# Side-chain swaps in a nanobody against MJ1413

The target was MJ1413, a UPF0145 family protein from the archaeon Methanocaldococcus jannaschii. The site was a largely helical surface where charged side chains surround a small hydrophobic patch. Every structure and binding outcome here was computed, and none was measured.

Target sequence: MGGMITTTTPYIEGKKIIKYLGFVHGVASVYVTVKYYEDVKDAYERALRESEDTALIRMVDNAKKLGANAIIGINSNYAMVGEKGDMIMVGIYGTAVVVEEDG

Starting nanobody: QVQLVESGGGMVQPGGSLRLSCAASGFTFEDDAMSWVRRAPGKGPEWVSYISGSGGSTIYADSVKGRFTISRDNAKNTLYLQMNSLKPEDTALYYCARFYTWSSEYDHWGQGTQVTVSS

Residues are numbered sequentially along each chain, without an antibody numbering scheme. In the starting model, the nanobody's CDR2 lay along target Glu50, Thr54, Ile57 and Arg58. CDR1 reached target Lys35 and Arg49, while CDR3 rested against target Asp53 and Leu56. Each variant was compared with the baseline, meaning the best design up to that point.

## Glutamine in place of Asp32

Glutamine in place of Asp32 in CDR1 was predicted to be tolerated, and the baseline stayed as it was. The aspartate had formed a salt bridge with target Arg49, whereas glutamine found no lasting partner. Nanobody Asp31 gained a bridge to target Lys35, and nanobody Asp62 lost its bridge to target Lys65. The pairing with Arg49 appeared dispensable.

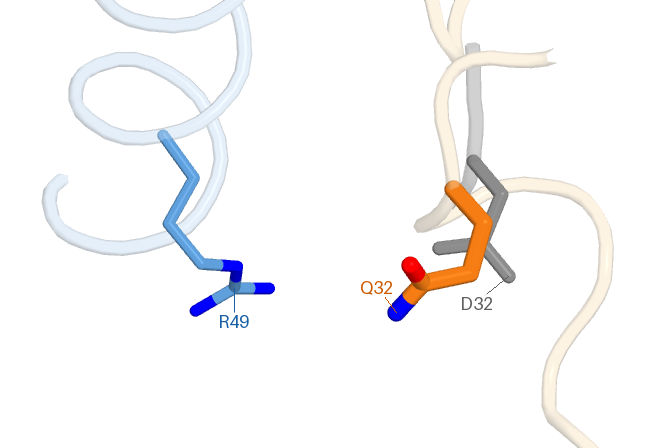
Glutamine in place of Asp32 near target Arg49, with the old side chain gray, the new one orange and the target blue. In every panel, a dashed line is a polar contact in that particular model; the description keeps to bonds found in a majority of the models.

## Histidine in place of Gly53

With histidine in place of Gly53 in CDR2, the modelled interaction got much weaker. Glycine had only grazed target Glu50, and the histidine variant could not be placed reliably. The ring may have been too bulky for this part of the loop.

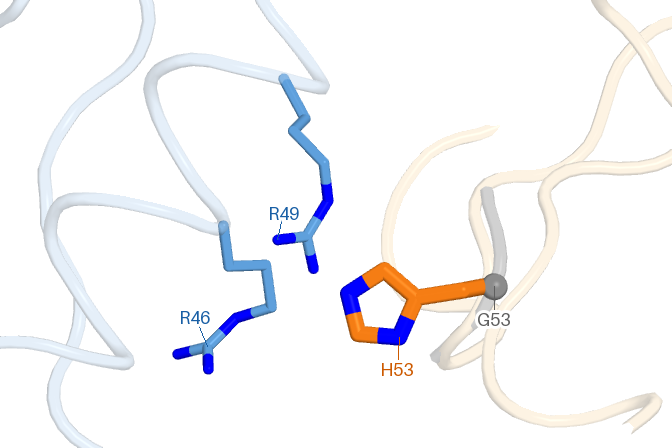
Histidine in place of Gly53, with the old nanobody laid onto the new pose, near target Arg46 and Arg49.

## Serine in place of Gly53

Serine at the same position brought a predicted gain and entered the baseline. Its hydroxyl turned the glancing contact with target Glu50 into a hydrogen bond. A small donor probably suited the carboxylate without crowding the neighboring serines of CDR2.

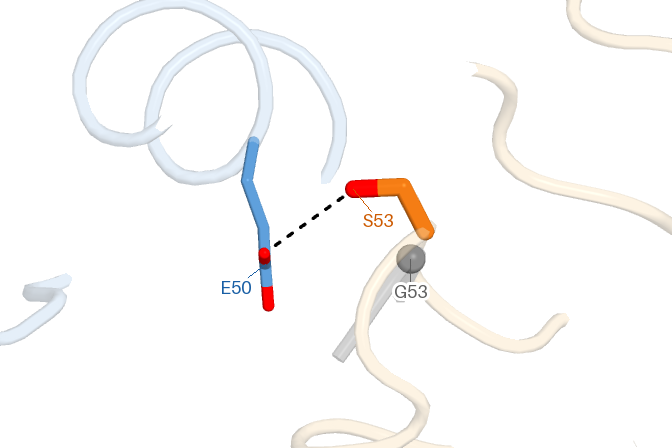
Serine in place of Gly53, beside target Glu50.

## Glutamine in place of Ser57

Glutamine in place of Ser57 in CDR2 was predicted to be highly damaging. Serine had rested against target Thr54, but the swap left no trustworthy model of the complex. The longer side chain may have fitted poorly so close to the helix.

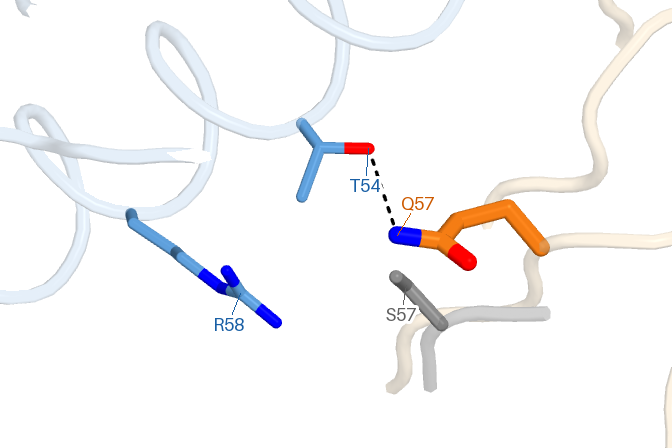
Glutamine in place of Ser57, with target Thr54 and Arg58.

## Asparagine in place of Ser57

The shorter amide, asparagine, gave a slight predicted loss and was not kept. It preserved the packing against target Thr54 and added a hydrogen bond to target Arg58. Elsewhere, nanobody Asp31 lost its backbone hydrogen bond to target Arg49, and contacts around target Met1 rearranged. An added hydrogen bond was thus no guarantee of a better design.

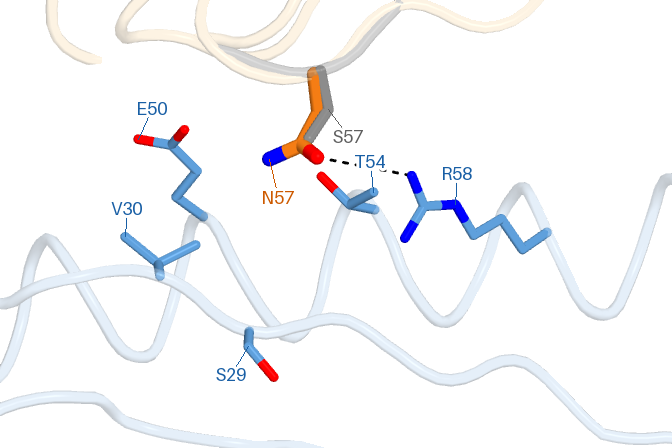
Asparagine in place of Ser57, among target Ser29, Val30, Glu50, Thr54 and Arg58.

## Glutamate in place of Asp31

Glutamate in place of Asp31 in CDR1 left the modelled interaction essentially unchanged, so aspartate stayed. The backbone hydrogen bond to target Arg49 faded to a marginal contact as the nanobody shifted. Target Met1 moved from framework Pro45 and Trp109 to framework Trp47. The interface seemed able to absorb this longer side chain of the same charge.

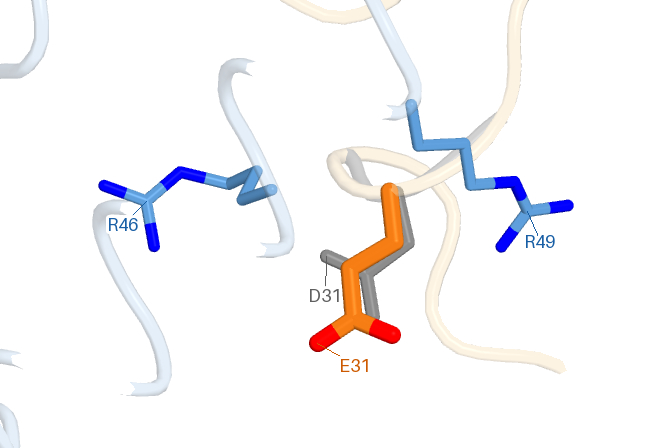
Glutamate in place of Asp31, near target Arg46 and Arg49.

## Lysine in place of Glu30

Lysine in place of Glu30 in CDR1 caused a large predicted loss. Glutamate had made a salt bridge with target Lys35, and after the charge reversal the nanobody's position became uncertain. Repulsion between the lysines was a plausible cause.

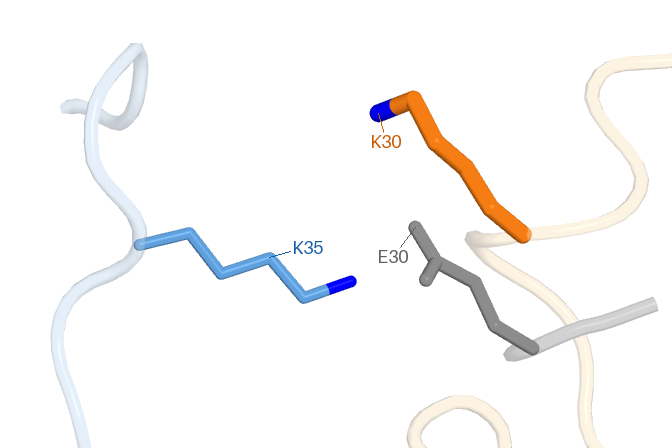
Lysine in place of Glu30, with target Lys35.

## Tyrosine in place of Asp32 and aspartate in place of Ser57

When tyrosine replaced Asp32 in CDR1 and aspartate replaced Ser57 in CDR2, the modelled interaction got stronger. Both swaps were carried forward. Tyr32 gave up the salt bridge to target Arg49 and had no consistent partner. Asp57 still packed against target Thr54 and formed a salt bridge with target Arg58, despite lying near the like charge of target Glu50.

Aspartate is about the size of asparagine and shorter than glutamine, so a compact negative charge may have been what suited this spot. Neither swap was tested alone, however, and the credit belonged to the pair.

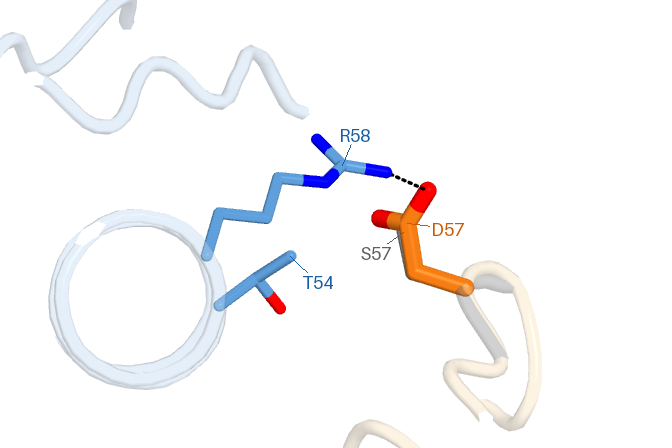
Aspartate in place of Ser57, with target Thr54 and Arg58.

## Asparagine in place of Ile59

Putting asparagine in place of Ile59 in CDR2 was predicted to be severely damaging. Isoleucine had lain against target Ile57 and Arg58, and no dependable arrangement emerged without it. A polar amide was probably a poor cover for the target's isoleucine and the hydrocarbon stem of its arginine.

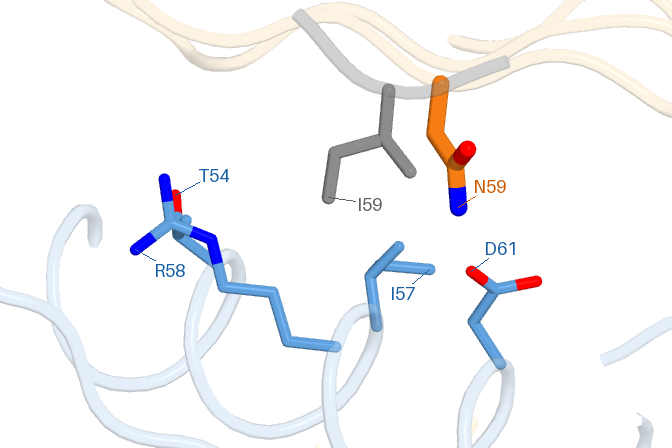
Asparagine in place of Ile59, with target Thr54, Ile57, Arg58 and Asp61.

## Arginine in place of Ser54 and valine in place of Tyr106

Arginine in place of Ser54 in CDR2, together with valine in place of Tyr106 in CDR3, made the modelled interaction far weaker. Ser54 had hydrogen bonded to target Glu50, while Tyr106 had only brushed target Met1 and Ile57. The new complex was too uncertain for its contacts to be read. Arginine may have been too large despite its complementary charge, or the tyrosine may have supported the shape of CDR3.

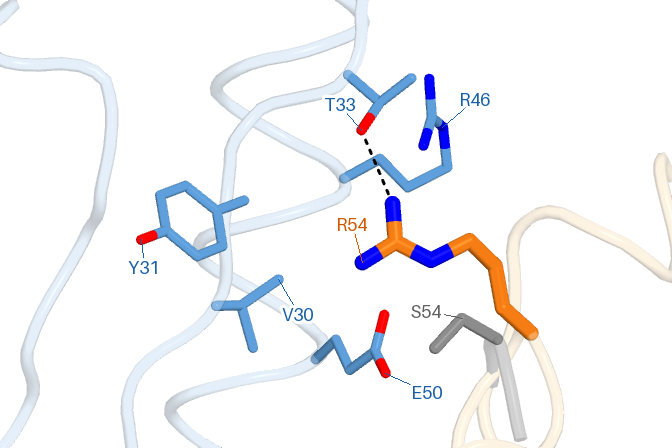
Arginine in place of Ser54, among target Val30, Tyr31, Thr33, Arg46 and Glu50.

## Serine in place of Ala33 and tyrosine in place of Ser104

Serine in place of Ala33 in CDR1 and tyrosine in place of Ser104 in CDR3 yielded a slight predicted gain, and both joined the baseline. Ser33 kept alanine's packing against target Asp53 and added a hydrogen bond to it. Where Ser104 had skimmed target Met1, Met4 and Thr6, the tyrosine settled against target Thr6 and Leu56. Target Met1 also changed framework partners. The new hydrogen bond, the broader packing or both could have helped.

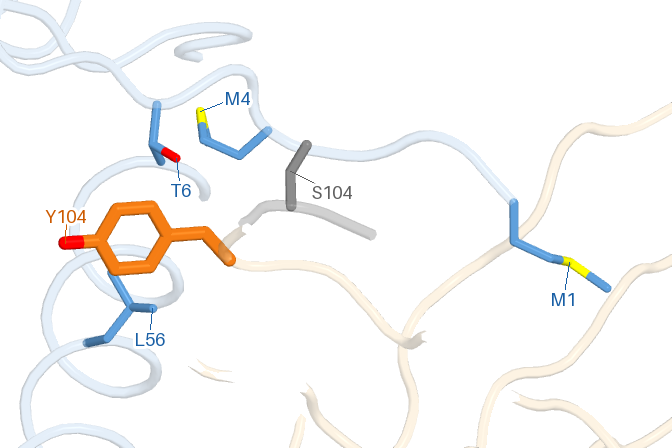
Tyrosine in place of Ser104, with target Met1, Met4, Thr6 and Leu56.

## Tyrosine in place of Glu30 and tryptophan in place of Tyr32

A CDR1 variant with tyrosine in place of Glu30 and tryptophan in place of Tyr32 was predicted to be neutral and was not adopted. Tyr30 traded the salt bridge with target Lys35 for packing against that lysine and target Arg46. Tyr32 had scarcely reached target Arg49, and Trp32 held no stable contact.

Nanobody Asp31 switched its salt bridge from target Lys35 to Arg49. CDR3 gained packing against target Glu52, although its Tyr104 lost touch with target Leu56, and the bridge to target Lys65 disappeared. These changes may have roughly cancelled.

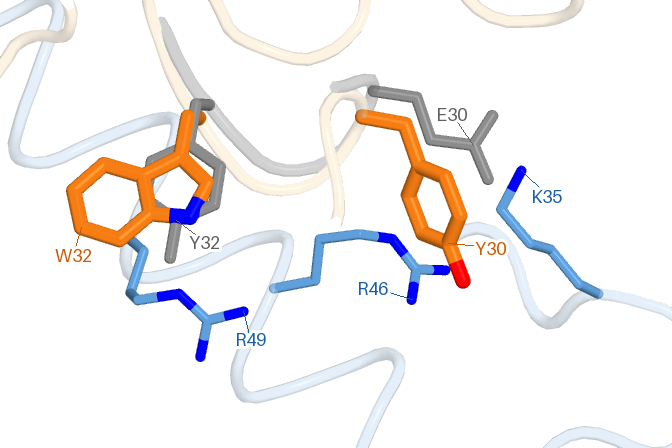
Tyrosine in place of Glu30 and tryptophan in place of Tyr32, with target Lys35, Arg46 and Arg49.

## Glutamate in place of Ser52

Glutamate in place of Ser52 in CDR2 led to a steep predicted loss. Serine had packed against target Glu50 and hydrogen bonded to it, whereas the variant had no convincing placement. The swap probably forced a larger, negative side chain against the target's carboxylate.

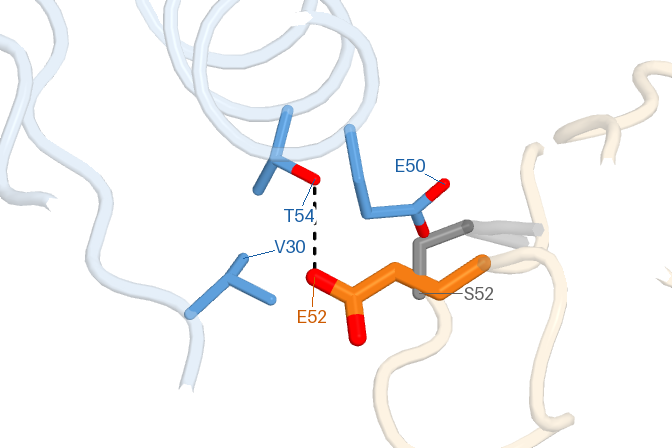
Glutamate in place of Ser52, with target Val30, Glu50 and Thr54.

## Tryptophan in place of Asp31 and glutamate in place of Ser33

With tryptophan in place of Asp31 and glutamate in place of Ser33, both in CDR1, the modelled interaction weakened sharply. Asp31 had made a salt bridge to target Lys35 and a backbone hydrogen bond to target Arg49, and Ser33 had hydrogen bonded to target Asp53. The variant gave no reliable geometry. Repulsion from Asp53, the bulk of tryptophan or the lost bridge could each have contributed.

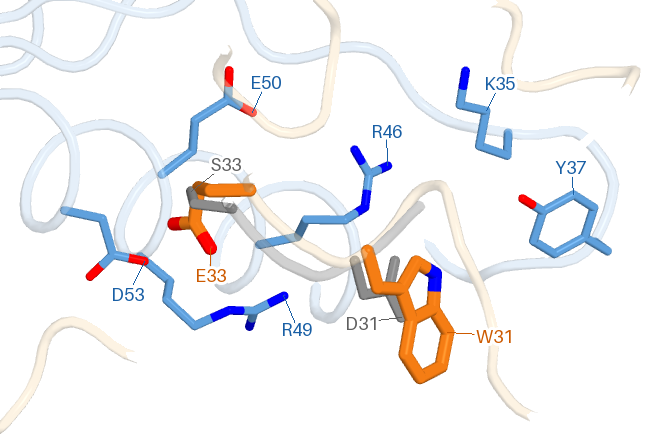
Tryptophan in place of Asp31 and glutamate in place of Ser33, with target Lys35, Tyr37, Arg46, Arg49, Glu50 and Asp53.

## The resulting design

The best design differed from the start by Tyr32, Ser33, Ser53, Asp57 and Tyr104. Its modelled interaction was far stronger than the starting nanobody's, though the interface was predicted with only moderate confidence.

Final nanobody: QVQLVESGGGMVQPGGSLRLSCAASGFTFEDYSMSWVRRAPGKGPEWVSYISSSGGDTIYADSVKGRFTISRDNAKNTLYLQMNSLKPEDTALYYCARFYTWSYEYDHWGQGTQVTVSS

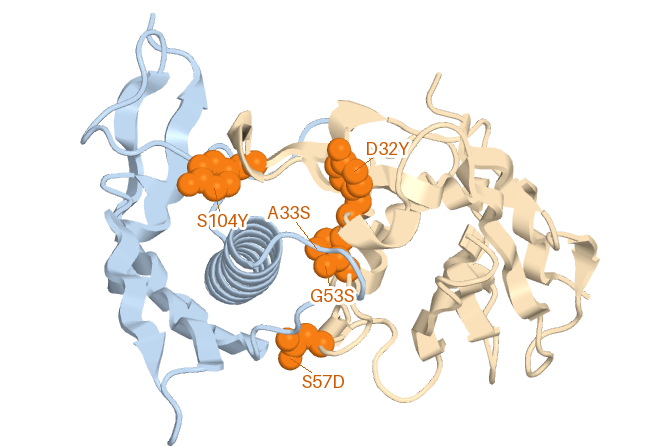
The whole final complex, with the target pale blue, the nanobody pale orange and the side chains that differ from the start as orange spheres.

## What the target wants from a binder

The predictions favored small hydrogen-bond donors facing the acidic part of the helix: nanobody serines 52, 53 and 54 around target Glu50 and, as part of a paired swap, Ser33 at target Asp53. They also favored hydrophobic cover for target Ile57, notably from nanobody Ile59. Nanobody Trp47, Tyr50 and Phe99 packed there too but were never varied, and Tyr104, introduced with Ser33, covered neighboring target Leu56.

Near the target's basic residues, the preferred design carried acids: Glu30 and Asp31 toward target Lys35, and Asp57 toward target Arg58. Nanobody position 30 also accepted tyrosine in a paired swap, and position 32 appeared permissive.

The predictions argued against lysine at nanobody position 30, glutamate at 52, histidine at 53, glutamine at 57 and asparagine at 59. Arginine at 54 with valine at 106, and tryptophan at 31 with glutamate at 33, were disfavored as pairs. Overall, they favored compact side chains where CDR2 met the helix's polar residues, with larger nonpolar ones over its hydrophobic patch.